Engineer: How does an antibody grip a surface crowded with carboxylates, which are costly to pull out of water? The target is a bacterial anti-sigma factor antagonist: MNMTLSQQDGATVVTLAGEVDLSHSPTLRKALMELMFEKKPVVVVDLSAVEYIDSSGVAGLVEAYQSARKNATRFVLAAVSDPVRRVLQLARLDKVFAMADTVESALKG

The starting Fv is: VH: QVQLVQSGAEVKKPGASVKVSCKAFGYTFTKYSLHWVRQAPGQGLEWVGWIVPRNPETRYAQKFQGRVTMTRDTSISTAYMELSRLRSDDTAVYYCARKDLRNGSSSFLYWGQGTMVTVSS VL: DIQMTQSPSSVSASVGDRVTIACQASQSIDDLLNWYQQRPGKAPQLLIYKASNLQSGVPSRFSGSGSGTDFTLTINSLQPEDFATYYCQQVLGRTPTFGGGTKLEIK

The two are predicted to dock like this:
Amino acid sequence: MNMTLSQQDGATVVTLAGEVDLSHSPTLRKALMELMFEKKPVVVVDLSAVEYIDSSGVAGLVEAYQSARKNATRFVLAAVSDPVRRVLQLARLDKVFAMADTVESALKG
Amino acid sequence: QVQLVQSGAEVKKPGASVKVSCKAFGYTFTKYSLHWVRQAPGQGLEWVGWIVPRNPETRYAQKFQGRVTMTRDTSISTAYMELSRLRSDDTAVYYCARKDLRNGSSSFLYWGQGTMVTVSS
Amino acid sequence: DIQMTQSPSSVSASVGDRVTIACQASQSIDDLLNWYQQRPGKAPQLLIYKASNLQSGVPSRFSGSGSGTDFTLTINSLQPEDFATYYCQQVLGRTPTFGGGTKLEIK
Repeated sequence: MNMTLSQQDGATVVTLAGEVDLSHSPTLRKALMELMFEKKPVVVVDLSAVEYIDSSGVAGLVEAYQSARKNATRFVLAAVSDPVRRVLQLARLDKVFAMADTVESALKG
Repeated sequence: QVQLVQSGAEVKKPGASVKVSCKAFGYTFTKYSLHWVRQAPGQGLEWVGWIVPRNPETRYAQKFQGRVTMTRDTSISTAYMELSRLRSDDTAVYYCARKDLRNGSSSFLYWGQGTMVTVSS
Repeated sequence: DIQMTQSPSSVSASVGDRVTIACQASQSIDDLLNWYQQRPGKAPQLLIYKASNLQSGVPSRFSGSGSGTDFTLTINSLQPEDFATYYCQQVLGRTPTFGGGTKLEIK
């Protein structure tokens, strides 16, 4: 898993690439929860370069989503690929997460 | 515009190695995976693997595990695929490709021009 | 890995004909299927993604259909530039796999 954080237009963008699996999910979870503790107003997770995600990676996203609701942080998944979308659909989370087709549209809200 | 430009044709003997390059233009090279796909003459397309250039992360098709190594040079936005212990059935055109990033598509929208590798005695 | 079987392996047709190419997956892949065109000596080009969505710039005479295991590419009113090889590809699996190809030749 490759992860980069950046700031754009008052939002924090978390860019992921490669595989988001059991061995990497603790790193992802820690990074997202730190942003939630800091009460960032907008957090966008860019999934455009993610090749694979499993249930442990999804669990990290769910925890971040739940914390974002408590903080009134806007939490958006951007550029979710078809295989990743299917994993979310099987977990019945594709209608729970706010999703945008691009990082740019996620930033505009 | 996104463009992938590959190295020229190679002729190798069985048992040798080959290293094919793919130079990327028009996007942030380190952010996105680059895939390798090969095609033997008169045959179909076969996925070889991918590299994410940043730290690098790789995944190889099981068939190539132990014989393929994907690397990169981020200073020149170039990815490499090296295949070792070449056999005659490794004769193929080797493509680099990048996925379409719009709307989460997983399709290969961008392709290099291909590199012919011929393995013959 | 998910195996993709294309049929026919080749077809001869004339300009103006309607051509249908089939692709079968070894297990359900929902609509996670792409179609590519490859002209001789060229890299593959994306035609259709997610079973039925036309890629930008692809002529409307191309269409895709199917879900689950059985998929079809249709070319209505065949043009001279359509003589090429066509490949399906699944993207459900961790390893993307391609069909064996269908070569479309001029009659």

Analyst: Such groups generally need countercharges or hydrogen bonds. All structures and binding changes here are computed, not measured. Numbering is sequential along each chain; binder residues carry HC (heavy chain) or LC (light chain), and the rest are the target's.

Engineer: Would HC R54W, N55V and S106V with LC L32F leave binding unaffected?

Analyst: No, predicted binding drops. HC Trp54 reaches Ala17 and LC Phe32 spreads onto Pro83 and Arg86, but HC Val55 gives up hydrogen bonding to Asn2, and HC Lys31 loses its Asp46 salt bridge. The added packing may not repay those losses.

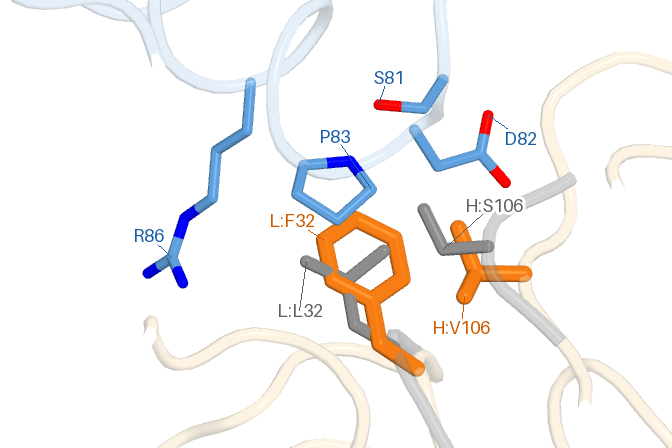
LC L32F and HC S106V near Asp82, Pro83 and Arg86, with old side chains gray, new ones orange and target residues blue. Throughout, dashed lines are the polar contacts of just the one model drawn; the text counts only contacts that most of the models share.

Engineer: Is the candidate with HC E57D, R59Y, N103K and G104S tighter or looser?

Analyst: Far looser, as modelled. The shorter HC Asp57 still reaches the Met1 backbone but no longer bonds to Asn2 or the Glu19 backbone. Neutral HC Tyr59 cannot replace the Glu19 salt bridge. HC Ser104 adds a bond to the Val80 backbone, apparently too little compensation.

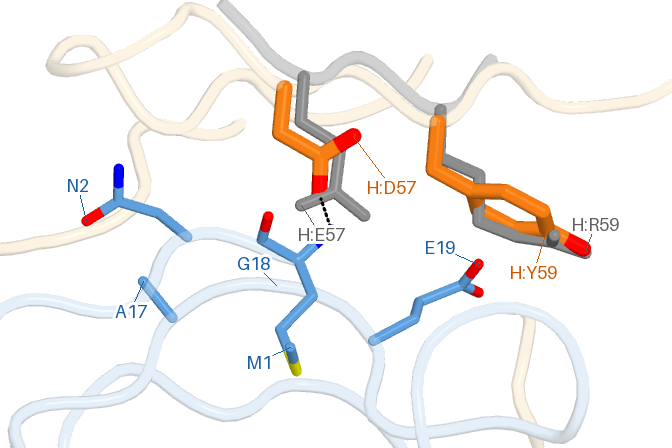
HC E57D and R59Y near Met1, Asn2 and Glu19.

Engineer: Would HC S106N with LC R94G hurt the grip?

Analyst: Yes, predicted binding weakens greatly, and no reliable pose emerges. LC Arg94 pairs with Glu19 and Asp21 and rests against Tyr52, none of which glycine can reproduce. That is a plausible cause, though the HC swap beside Pro83 may contribute.

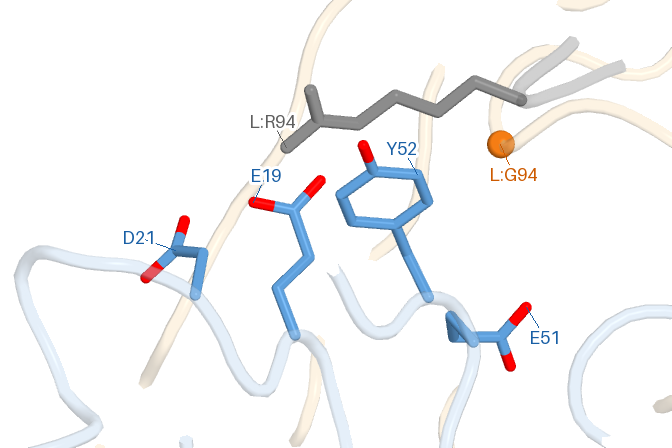
LC R94G near Glu19, Asp21 and Tyr52.

Engineer: Does the candidate with LC S28G, K50D, V91D and L92Q bind less well?

Analyst: Yes, much less well in the prediction. LC Lys50's contact with Asp82 and LC Leu92's with Arg86 vanish, and none of the new residues engages steadily. LC Asp31 picks up Arg86, but extra carboxylates probably suit the neighbourhood of Asp82 poorly.

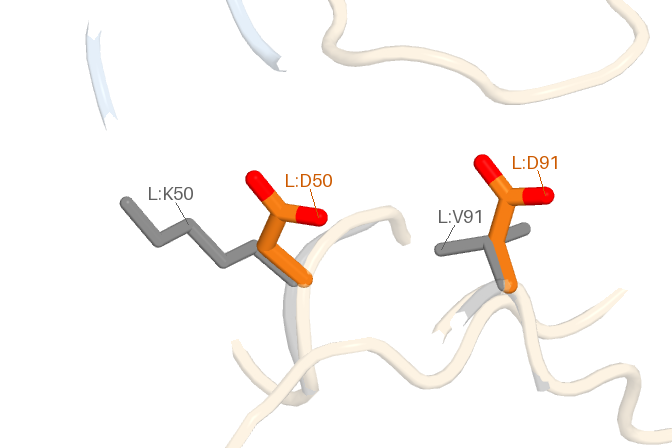
LC K50D and V91D, with the old binder superimposed on the new pose.

Engineer: Do HC Y32W and E57S with LC D30R and R94M tighten or loosen binding?

Analyst: They are expected to loosen it sharply, leaving the pose uncertain. The swaps remove the HC glutamate that bonds around Met1 and the LC arginine serving Glu19 and Asp21. LC D30R also turns Arg86's partner into a like charge, suggesting repulsion.

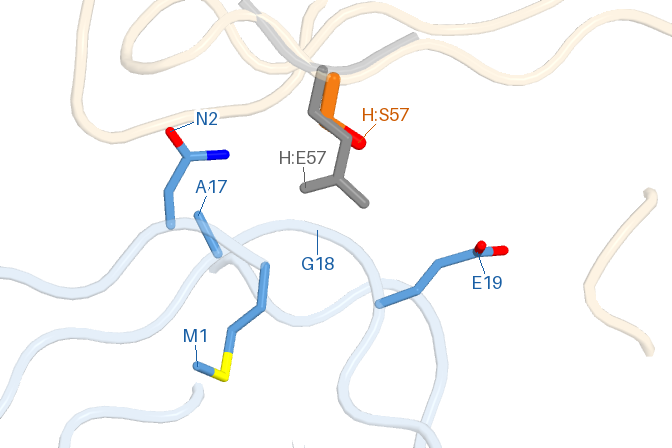
HC E57S near Met1, Asn2 and Glu19, with the variant overlaid on the earlier pose.

Engineer: Does the candidate with HC K31S, V52S and N55L retain less affinity?

Analyst: Yes, predicted affinity falls. HC Ser31 loses the Asp46 salt bridge, HC Ser52 only grazes Ala17, and HC Leu55 touches Asn2 without hydrogen bonding. Contacts also shift, with HC Leu101 taking over the Asp82 backbone bond from HC Gly104. The start remains the running best.

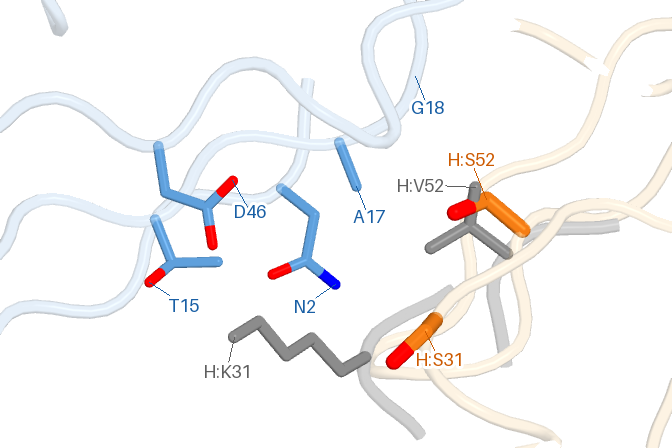
HC K31S and V52S near Asn2, Thr15, Ala17 and Asp46.

Engineer: Would HC R54H with LC P96T leave binding unchanged?

Analyst: No, predicted binding rises, and both swaps carry forward. Where arginine only brushes Asn2, HC His54 lies against it and forms a hydrogen bond, while HC Asn55 loses one. That closer fit may help. LC Thr96 makes no lasting target contact, but could act indirectly.

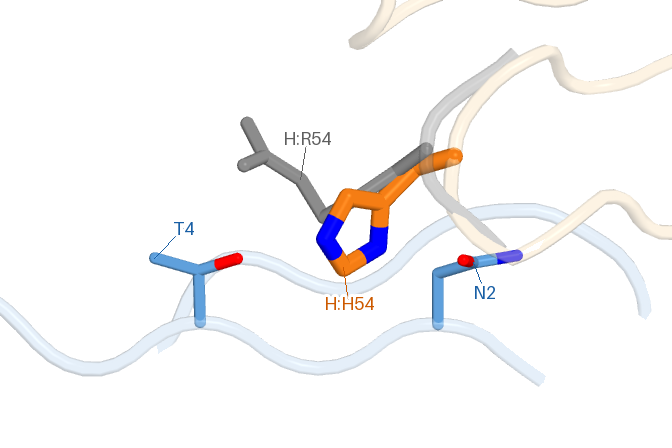
HC R54H near Asn2 and Thr4.

Engineer: Against this running best, is HC K99R with LC L32M tighter or looser?

Analyst: Far looser, by prediction. HC Arg99 keeps the Glu51 salt bridge, but LC Met32 holds only Arg86, letting go of Asp82 and Pro83. Asp82 gains a bond to HC Ser105 but loses its links to HC Gly104 and LC Lys50, so the trouble may lie there.

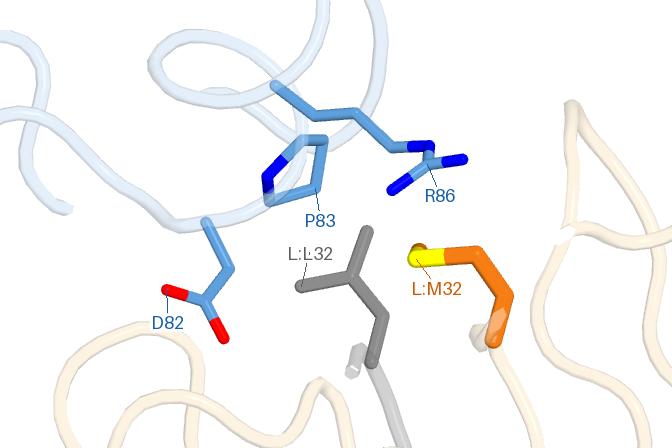
LC L32M near Asp82, Pro83 and Arg86.

Engineer: Would HC E57L, K99D and G104Y with LC D30Q weaken the grip?

Analyst: Yes, severely in the model, with no dependable pose. HC Asp99 puts negative charge where Glu51 had a positive partner, and LC Gln30 cannot form a salt bridge with Arg86. HC Leu57 lacks a polar side chain, and HC Tyr104 may crowd the backbone near Asp82.

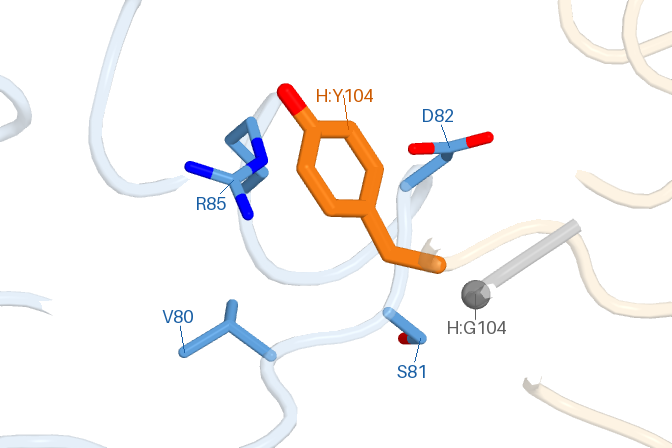
HC G104Y near Val80, Ser81, Asp82 and Arg85, with the variant overlaid on the earlier pose.

Engineer: Do HC K31L, H35K and H54T with LC R94H make a poorer binder?

Analyst: Yes, much poorer as computed. HC Lys35 gains a Glu51 salt bridge, but HC Leu31 abandons Asp46 and HC Thr54 loses the Asn2 hydrogen bond. LC His94 keeps Tyr52 while trading its salt bridges for a hydrogen bond to Glu19, probably a weak exchange in this acidic patch.

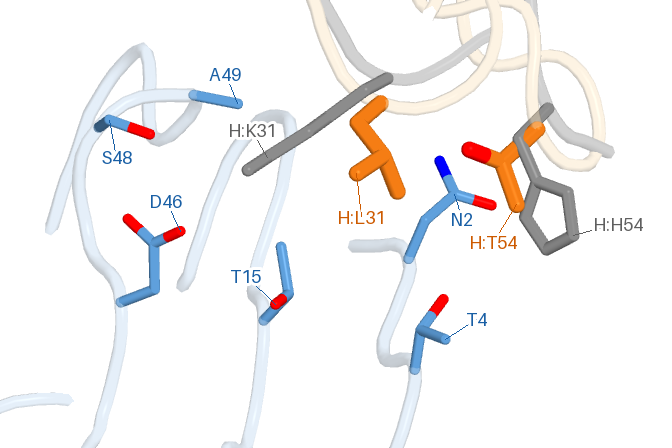
HC K31L and H54T near Asn2, Thr15 and Asp46.

Engineer: Does the candidate with LC D31N and L32M bind more tightly or more loosely?

Analyst: Much more loosely, the prediction says. LC Met32 and HC Ser106 both lose Pro83, and HC Glu57 loses its Asn2 bond. LC position 31 has no stable contact either way. These modest changes do not fully explain so large a drop.

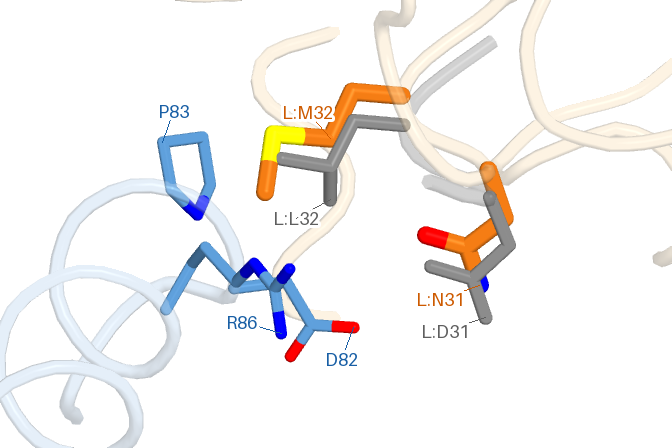
LC L32M and D31N, shown with Asp82, Pro83 and Arg86.

Engineer: Do HC K99R and S105A with LC N53T leave less affinity?

Analyst: Yes, far less is predicted. HC Arg99 still pairs with Glu51, and LC Thr53 stays out of contact. The HC Ala105 backbone bonds to Asp82, but HC Gly104 loses its bond there, HC Ser106 leaves Pro83 and HC Trp50 leaves Gly18. The loop may sit less snugly.

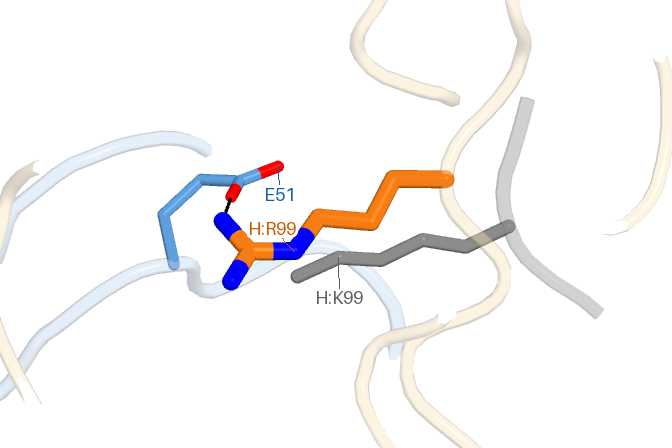
HC K99R near Glu51.

Engineer: Would HC H54V, K99R, S105A and S106I leave binding unaffected?

Analyst: No, predicted binding improves, making this the running best. HC Arg99 now bonds to the Ser48 and Val50 backbones while pairing with Glu51, as its branched guanidinium allows. HC Ile106 covers Ser81 as well as Pro83. HC Val54 touches Asn2 without a hydrogen bond, and HC Lys31 loses Asp46. The previous candidate shares HC K99R and S105A, so context matters; perhaps isoleucine helps seat the loop.

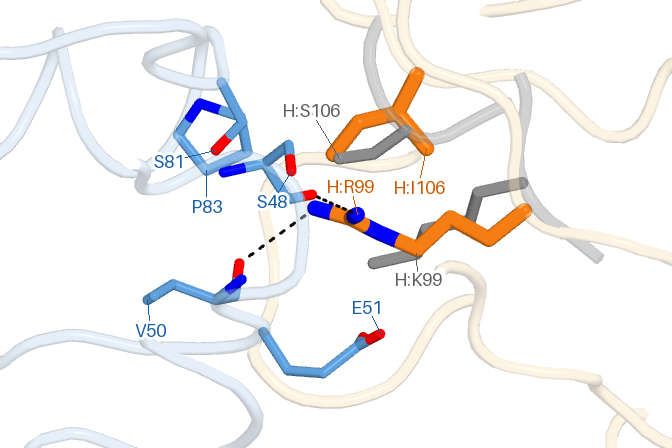
HC K99R and S106I near Ser48, Val50, Glu51, Ser81 and Pro83.

Engineer: Is the candidate with HC S33T, N55V and R99G plus LC L92G tighter or looser?

Analyst: Far looser in the model, with no trustworthy pose. The glycines strip away HC Arg99's network around Glu51 and LC Leu92's packing against Pro83 and Arg86, which likely undermines both patches.

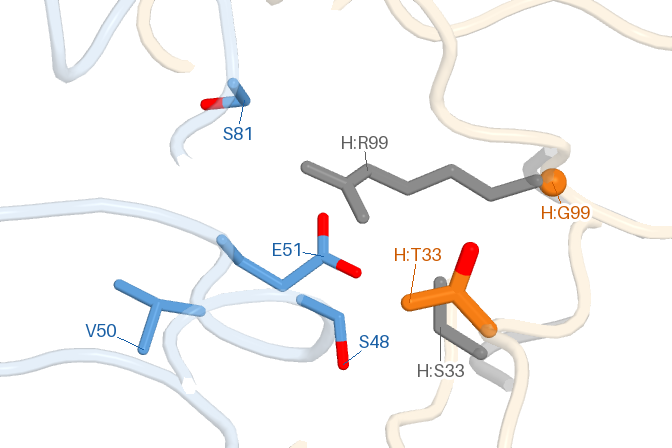
HC R99G and S33T near Ser48, Val50 and Glu51, with the variant overlaid on the earlier pose.

Engineer: Would HC S33T and N55S with LC L32M hurt the grip?

Analyst: No, it is predicted to improve, and these swaps are kept. HC Thr33 preserves the Glu51 hydrogen bond and adds packing, plausibly through its methyl group. LC Met32 extends beyond Asp82 and Pro83 to Arg86, a fuller spread than in earlier methionine candidates. Those gains may outweigh HC Ser55 receding from Asn2, LC Arg94 losing Asp21 and LC Asp31 nearing Asp82.

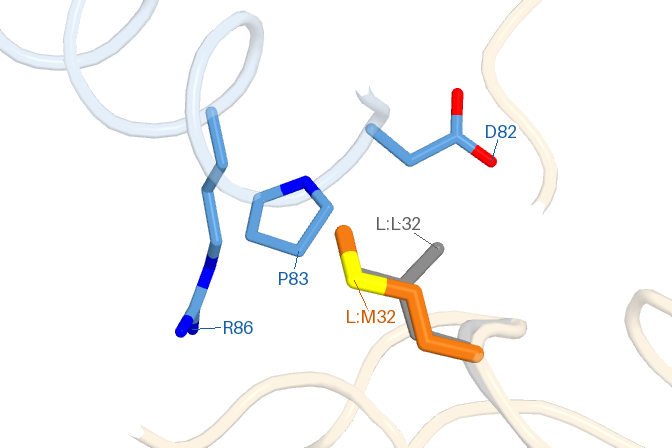
LC L32M beside Asp82, Pro83 and Arg86.

Engineer: Which design is best overall?

Analyst: That one, predicted to bind far better than the start. It carries HC S33T, R54V, N55S, K99R, S105A and S106I, with LC L32M and P96T: VH: QVQLVQSGAEVKKPGASVKVSCKAFGYTFTKYTLHWVRQAPGQGLEWVGWIVPVSPETRYAQKFQGRVTMTRDTSISTAYMELSRLRSDDTAVYYCARRDLRNGAISFLYWGQGTMVTVSS VL: DIQMTQSPSSVSASVGDRVTIACQASQSIDDMLNWYQQRPGKAPQLLIYKASNLQSGVPSRFSGSGSGTDFTLTINSLQPEDFATYYCQQVLGRTTTFGGGTKLEIK

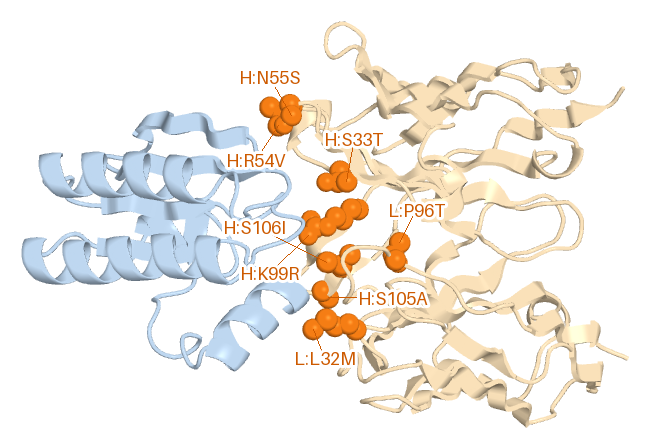
The final complex, with the target pale blue, the binder pale orange and side chains that differ from the start as orange spheres.

Engineer: What does this target want from a binder?

Analyst: The predictions favor matched charges: HC Arg99 at Glu51, HC Arg59 and LC Arg94 at Glu19, LC Lys50 at Asp82, and LC Asp30 at Arg86. They also favor a small hydroxyl side chain at HC 33 for Glu51, glutamate at HC 57 to reach the Met1 and Glu19 backbones, and glycine at HC 104 against the Asp82 backbone. Nonpolar HC Ile106, LC Met32 and LC Leu92 surround Pro83, while HC Trp50 lies across Glu19 and Glu51.

They disfavor removing or reversing those charges, adding acids near Asp82, and uncovering Pro83. Because the swaps come in groups, each preference is an inference, and the same side chain can fare differently with different neighbours.